A glutamine just short of the C-terminus, beside two glutamates, marks the site where an antibody Fv meets this target, a bacterial carrier domain-containing protein. All structures and binding effects described here are predicted by computation; none has been measured.

The target sequence is: MMTDQAETKLQDIVRAALDLPRDADVTTARQTGLEAWDSLAHVSLMLAIESEFALSIDIADQIHLTSYPAIRHYLEEQGV

The starting antibody is: VH: EVQLVESGGGLVQPGGSLRLSCAASGFTLGNYAVHWVRQAPGKGLEWVARISTYDGSTRYADSVKGRFTISADTSKNTAYLQMNSLRAEDTAVYYCAKRIRDSDSGTRLVWGQGTLVTVSS VL: DIQMTQSPSSLSASVGDRVTITCRASQDISEDDINYLAWYQQKPGKAPKLLIYWADRLQSGVPSRFSGSGSGTDFTLTISSLQPEDFATYYCQQTYEYPYTFGQGTKVEIK

Computed backbone of the complex, before any changes:
Amino acid sequence: MMTDQAETKLQDIVRAALDLPRDADVTTARQTGLEAWDSLAHVSLMLAIESEFALSIDIADQIHLTSYPAIRHYLEEQGV
Amino acid sequence: EVQLVESGGGLVQPGGSLRLSCAASGFTLGNYAVHWVRQAPGKGLEWVARISTYDGSTRYADSVKGRFTISADTSKNTAYLQMNSLRAEDTAVYYCAKRIRDSDSGTRLVWGQGTLVTVSS
Amino acid sequence: DIQMTQSPSSLSASVGDRVTITCRASQDISEDDINYLAWYQQKPGKAPKLLIYWADRLQSGVPSRFSGSGSGTDFTLTISSLQPEDFATYYCQQTYEYPYTFGQGTKVEIK
């Protein structure tokens, strides 16, 4: 599990990329259940994650990172 | 050339201490975690610890909790494993491993060549 | 902790053979169609080398004769046509939750 500090950063990034309110609960967000999470928002989200955490995410992997839990697990696996 | 080089292994008596180093060259440690993985002679791999260089958070295997401390010094481009209260079952080759960015191939996992720790009376 | 069990512990094979190695996790190691399972190759006196991540994704630079499959708790590494350089020990590892445990290893020997 990520630290509270790192997870707060991730949640803020998700809210910003998906144009959600600052108080939105994003911890269960999924692309299939959220109209704001369209193709363009997904690209923006992936770029913002790469920038904040200084990572490189292969395009082939990015297409599977379509929920908050999946993104969090990925970041934990990469060592964030 | 990109390398991780472990050092600090040796022979130590039970109850003793050693500090292992994992020096990076050809790249900076960055935000990907540094892991320690050990392998007892003739045995399989055992994950030991990791440190995030993003925020310094740490994780440990239960077998080493309270005895081992992982740390990193980004100014020296080096991670460390402080091993205290060593036991015979800690005898192993210790590897460090870290994922790096590689502009030609995305990311890849780099391992050092290992350093041998022998805990024996 | 998630226990990883490999089978067989060793096998003998000839160059050109199809080889399969299995790995079973003590609990589901998936999230949203991602299976957090890696395969490594290790030769004597050398550090491990990552072959496959997320159960079926081939790491860059790894020959296409290596493939991975499976989901949930049951996973397989396949070498479609064994080459002389493939005689080694193979380990699975779950990266679903810490501690990131390894299987016991499978030694592939020349027949």

Numbering runs sequentially along each chain. Each round edits the parent sequence, meaning the best design so far.

What comes of heavy Ser52→Asn/light Ile34→Leu? The serine, in CDR-H2, hydrogen-bonds to the target's Gly79 backbone, while the isoleucine, in CDR-L1, rests against target His64. The pair is inferior by the score. The asparagine bonds to the target's Val80 backbone instead, and the leucine only grazes His64. Either change could be responsible.

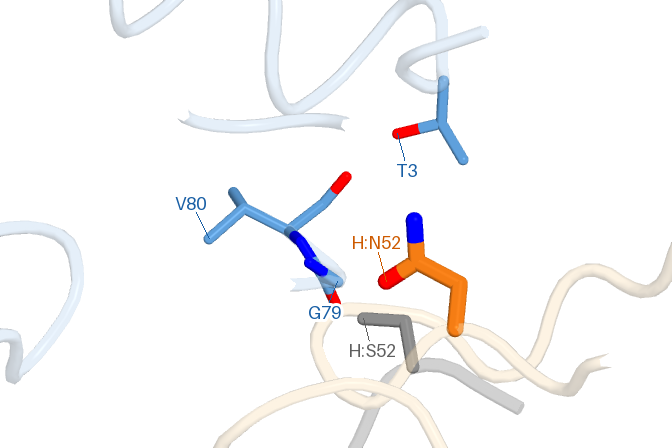
Heavy Ser52→Asn near target Thr3, Gly79 and Val80, with the old side chain gray, the new one orange and target residues blue. Here and below, any dashes link polar atoms that lie close in one sampled model; the description keeps to bonds found in a majority of the models.

How does heavy Leu29→Ser fare, given that this CDR-H1 leucine has no steady target contact? It is superior by the score and joins the parent sequence. The serine makes no contact either, but heavy Asn31 gains a backbone bond with target Ala54, and light Arg57 meets target Ala60. The effect may be indirect, through loop shape.

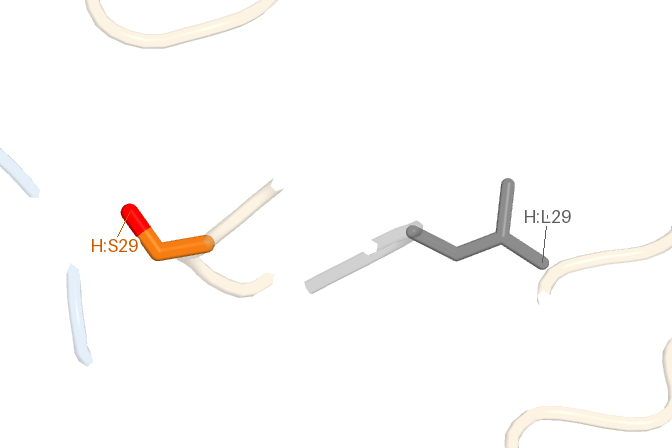
Heavy Leu29→Ser, with the old binder laid onto the new pose and no target residue close enough to draw.

What happens with heavy Ala33→Tyr? This CDR-H1 alanine pairs its backbone with that of target Gln78 and lies against Gly79. The score rates the edit far inferior. Tyrosine reaches target Phe53 and Val80, but the Gln78 backbone bond disappears, as does heavy Asn31's bond with Ala54. The ring probably crowds a close approach between backbones.

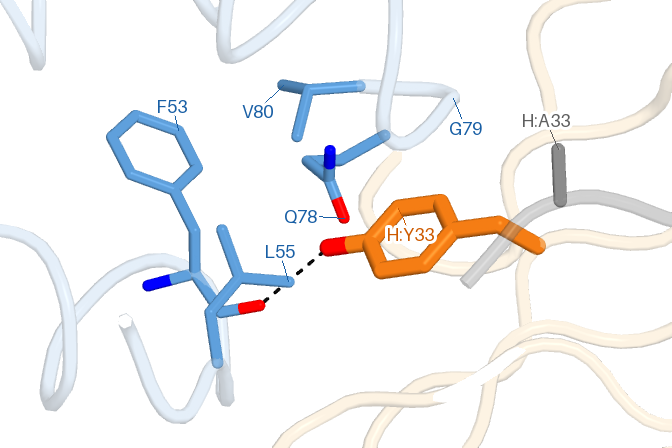
Heavy Ala33→Tyr with target Phe53, Leu55, Gln78, Gly79 and Val80.

What about heavy Asn31→Ser, where the asparagine bonds to the backbones of target Phe53 and Ala54? The result is superior by the score and is carried forward. Serine settles against target Gln78, while heavy Tyr32 trades its bond to target Ser56 for bonds to the Phe53, Ala54 and Gln78 backbones. A shorter side chain seems to let CDR-H1 reseat.

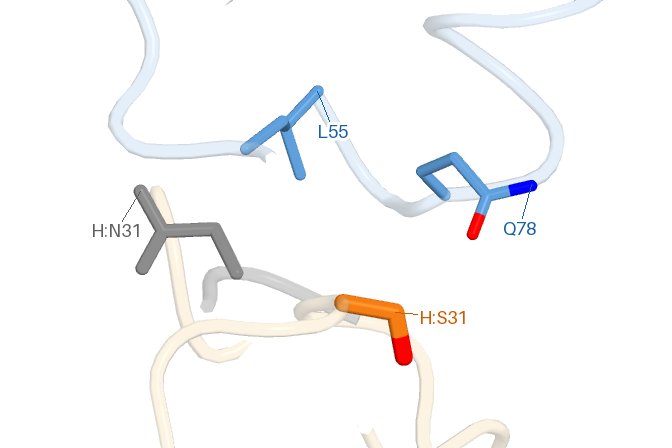
Heavy Asn31→Ser near target Leu55 and Gln78, with the old binder laid onto the new pose.

How does heavy Ala33→Tyr/Asp102→Ser compare? The alanine still bonds to the target's Gln78 backbone, and the CDR-H3 aspartate has no lasting contact. By the score, this design is far inferior. No reliable binding pose is predicted, so new contacts cannot be read. Tyrosine is the likelier cause, given its earlier result.

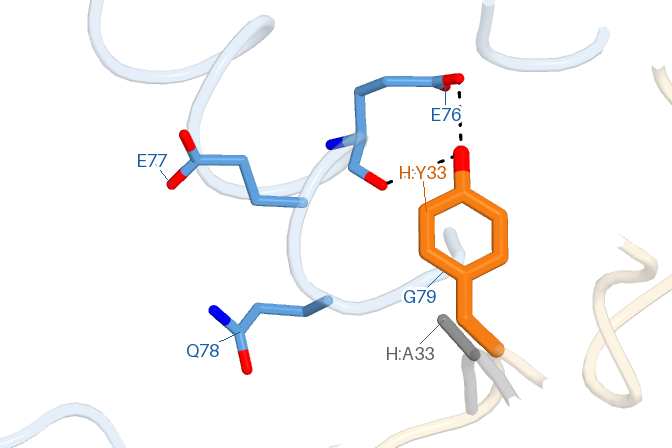
Heavy Ala33→Tyr beside target Glu76, Glu77, Gln78 and Gly79.

What follows from light Tyr53→Ser? This framework tyrosine both hydrogen-bonds to and leans on target Asp61. The edit proves far inferior by the score. Serine keeps a hydroxyl but has no steady contact, presumably because it is too short to reach the carboxylate.

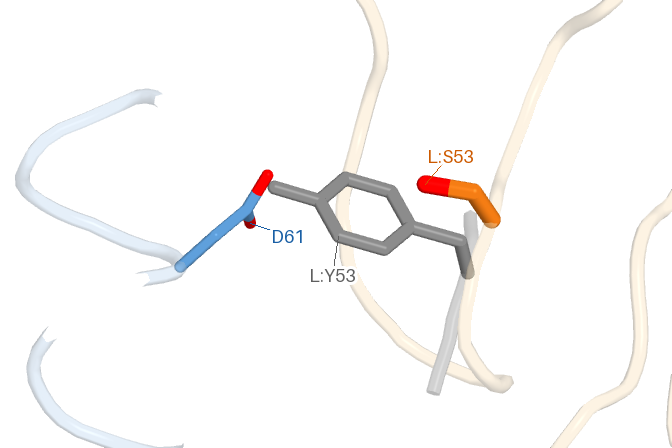
Light Tyr53→Ser with target Asp61.

What does heavy Ala33→Tyr do alone in the current parent sequence, where the alanine holds the target's Gln78 backbone? It is again far inferior by the score. The complex cannot be placed with confidence, so tyrosine is enough to cause the trouble without the edit at heavy 102.

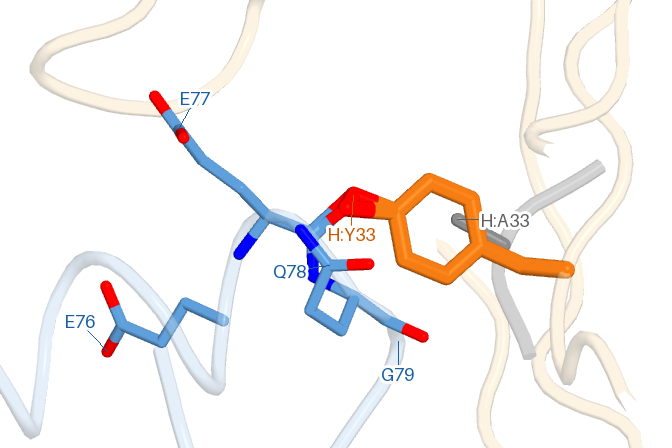
Heavy Ala33→Tyr alongside target Glu76, Glu77, Gln78 and Gly79.

Where does light Tyr53→Trp lead, replacing the ring that engages target Asp61? The score finds it inferior, though less severely than serine. Tryptophan lies against target Glu77 and leaves Asp61. Aromatic bulk may compensate partly, but tyrosine appears best shaped to deliver a hydrogen bond to that aspartate.

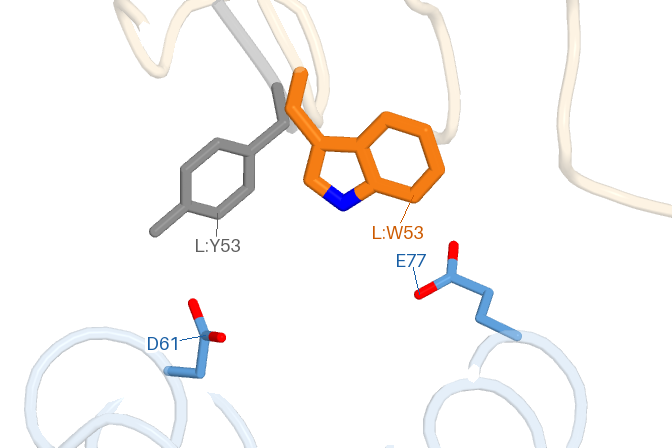
Light Tyr53→Trp with target Asp61 and Glu77.

What is the effect of heavy Tyr32→Asp/Arg59→Leu? The tyrosine bonds to the target's Phe53, Ala54 and Gln78 backbones and covers Leu55, Gly79 and Val80. The CDR-H2 arginine bonds to the target's Met1 backbone and forms a salt bridge with Glu76. Together the edits are inferior by the score. Both replacements merely brush the target, and heavy Ala33 loses its Gln78 bond. Losing a ring and shifting charge toward negative against an acidic target could both matter, but their shares cannot be separated.

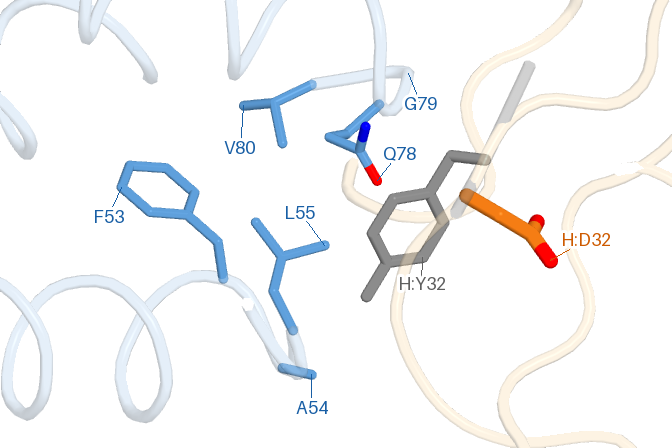
Heavy Tyr32→Asp with target Phe53, Ala54, Leu55, Gln78, Gly79 and Val80.

How does heavy Ser52→Thr turn out, adding a methyl to the serine that touches and bonds to target Gly79? The score places it far below the parent sequence. Threonine presses on Gly79 and Val80 without the hydrogen bond, and new polar contacts elsewhere do not compensate. Asparagine also lost this bond, suggesting that serine's small size lets its hydroxyl line up.

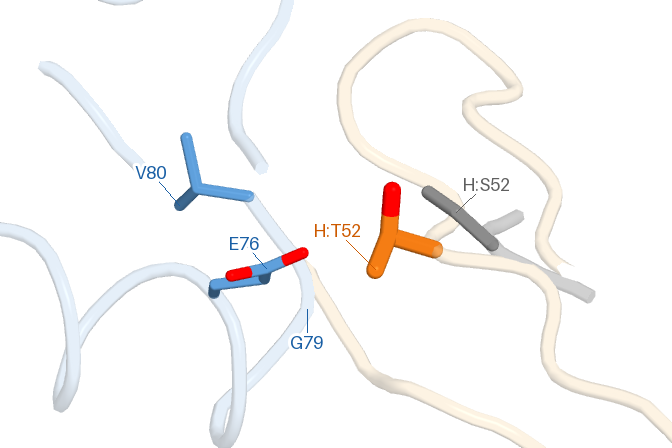
Heavy Ser52→Thr near target Glu76, Gly79 and Val80.

What changes with heavy Tyr32→His, at the residue spanning target Phe53 to Leu55 and Gln78 to Val80? The score is about level, so tyrosine stays. Histidine preserves the bonds to the Phe53, Ala54 and Gln78 backbones and still covers Leu55. A smaller ring capable of hydrogen bonding apparently serves as well.

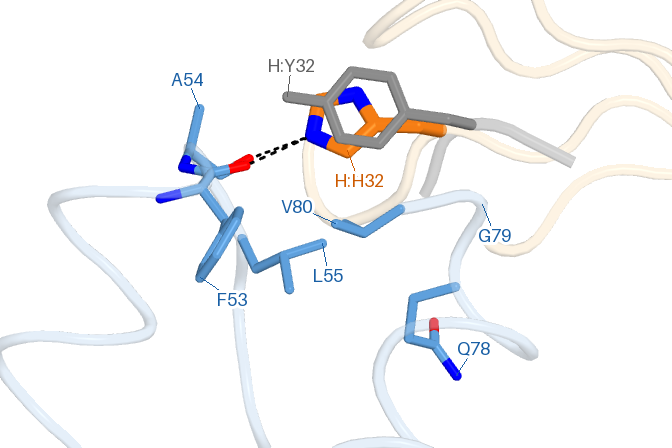
Heavy Tyr32→His with target Phe53, Ala54, Leu55, Gln78, Gly79 and Val80.

What results from heavy Arg101→Pro? This CDR-H3 arginine lies along target Ser56, bonding to both its side chain and its backbone. The edit is inferior by the score. Proline loses steady contact with the target; it cannot donate hydrogen bonds and may also constrain the loop.

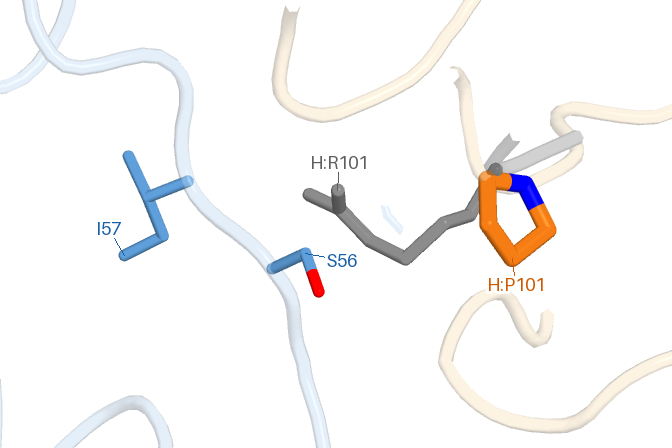
Heavy Arg101→Pro near target Ser56 and Ile57.

What about heavy Ser29→Gly, where the serine has no regular target partner? The score is essentially unchanged, and serine remains. Glycine has no partner either, hinting that the earlier gain came from removing leucine rather than adding a hydroxyl.

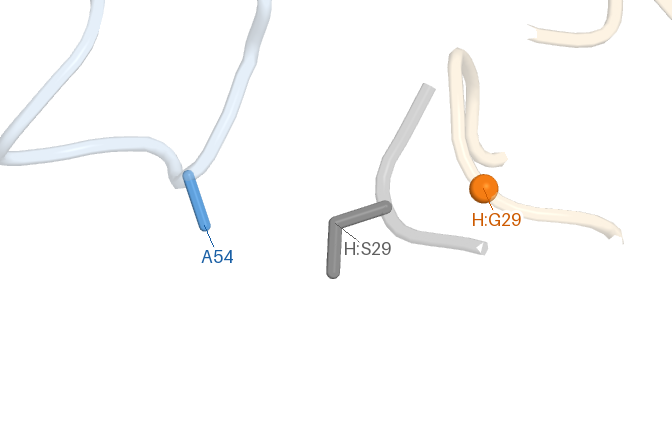
Heavy Ser29→Gly near target Ala54.

How does light Tyr36→Phe/Tyr98→Asn perform? The first tyrosine, in CDR-L1, rests on target His73, and the second, in CDR-L3, only skims Glu76. This pair is superior by the score and becomes the parent sequence. Phenylalanine contacts both His73 and Glu77, while asparagine hydrogen-bonds to Glu76. Heavy Ser31 also takes over the bond to target Phe53 as heavy Tyr32 releases it, along with Ala54 and the Gln78 backbone. The amide plausibly suits the carboxylate, but neither edit was tried alone.

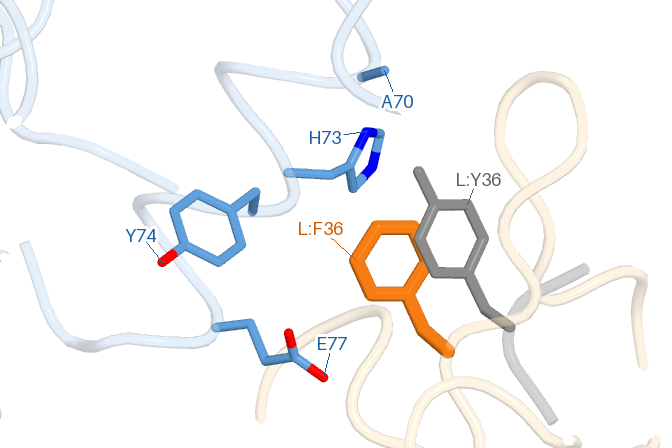
Light Tyr36→Phe with target Ala70, His73, Tyr74 and Glu77.

What does heavy Arg101→His bring? The arginine now bonds to the target's Ala54 backbone and stretches across Ala54, Leu55 and Ser56. The score shows roughly a tie, so arginine is kept. Histidine retains only the Ser56 contact. Since proline lost that too, touching Ser56 may matter more than carrying a full positive charge.

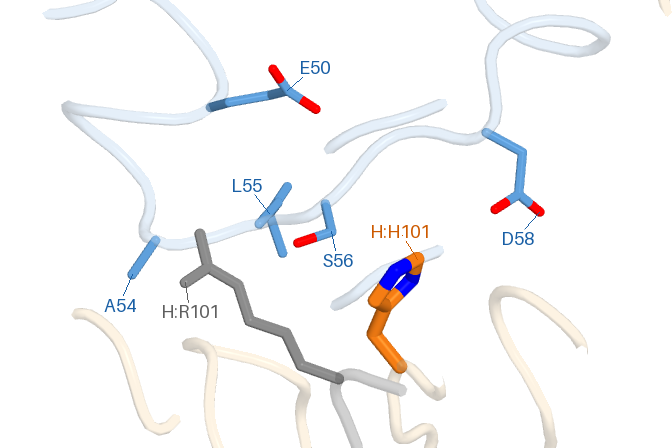
Heavy Arg101→His with target Glu50, Ala54, Leu55, Ser56 and Asp58.

The best design overall carries heavy Leu29→Ser/Asn31→Ser and light Tyr36→Phe/Tyr98→Asn. It is far superior to the start by the score, with a confidently predicted interface.

Its sequence is: VH: EVQLVESGGGLVQPGGSLRLSCAASGFTSGSYAVHWVRQAPGKGLEWVARISTYDGSTRYADSVKGRFTISADTSKNTAYLQMNSLRAEDTAVYYCAKRIRDSDSGTRLVWGQGTLVTVSS VL: DIQMTQSPSSLSASVGDRVTITCRASQDISEDDINFLAWYQQKPGKAPKLLIYWADRLQSGVPSRFSGSGSGTDFTLTISSLQPEDFATYYCQQTYENPYTFGQGTKVEIK

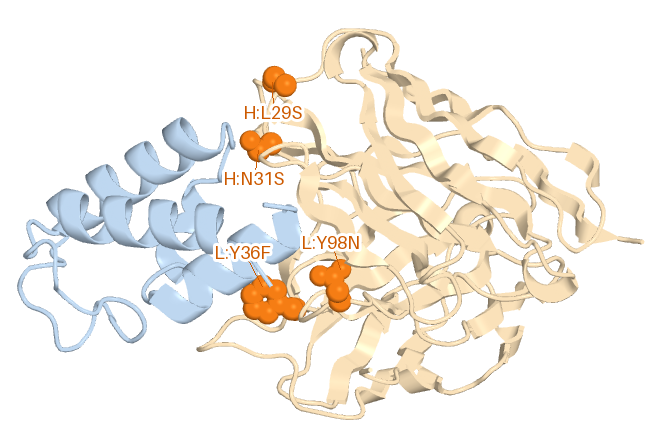
The whole final complex, with the target pale blue, the binder pale orange and side chains that differ from the start shown as orange spheres.

The predictions favor a heavy chain that fits closely against the target's backbone at Phe53 to Ser56 and Gln78 to Val80. That means small residues at heavy 29, 31 and 33, tyrosine or histidine at 32, serine at 52, and arginine or histidine at 101. On the light chain, they favor Tyr53 against target Asp61 and, as a pair, Phe36 over target His73 and Glu77 with Asn98 at Glu76. Further modelled support, untested by edits, comes from heavy Tyr54 on target Phe53, light Trp54 at Tyr74 and Glu77, and salt bridges from heavy Arg50 to Glu76, light Arg57 to Asp61 and light Asp32 to Arg30. The predictions argue most strongly against tyrosine at heavy 33, threonine at heavy 52 and serine at light 53. They also disfavor proline at heavy 101, tryptophan at light 53, and the combination of heavy Asp32 with Leu59.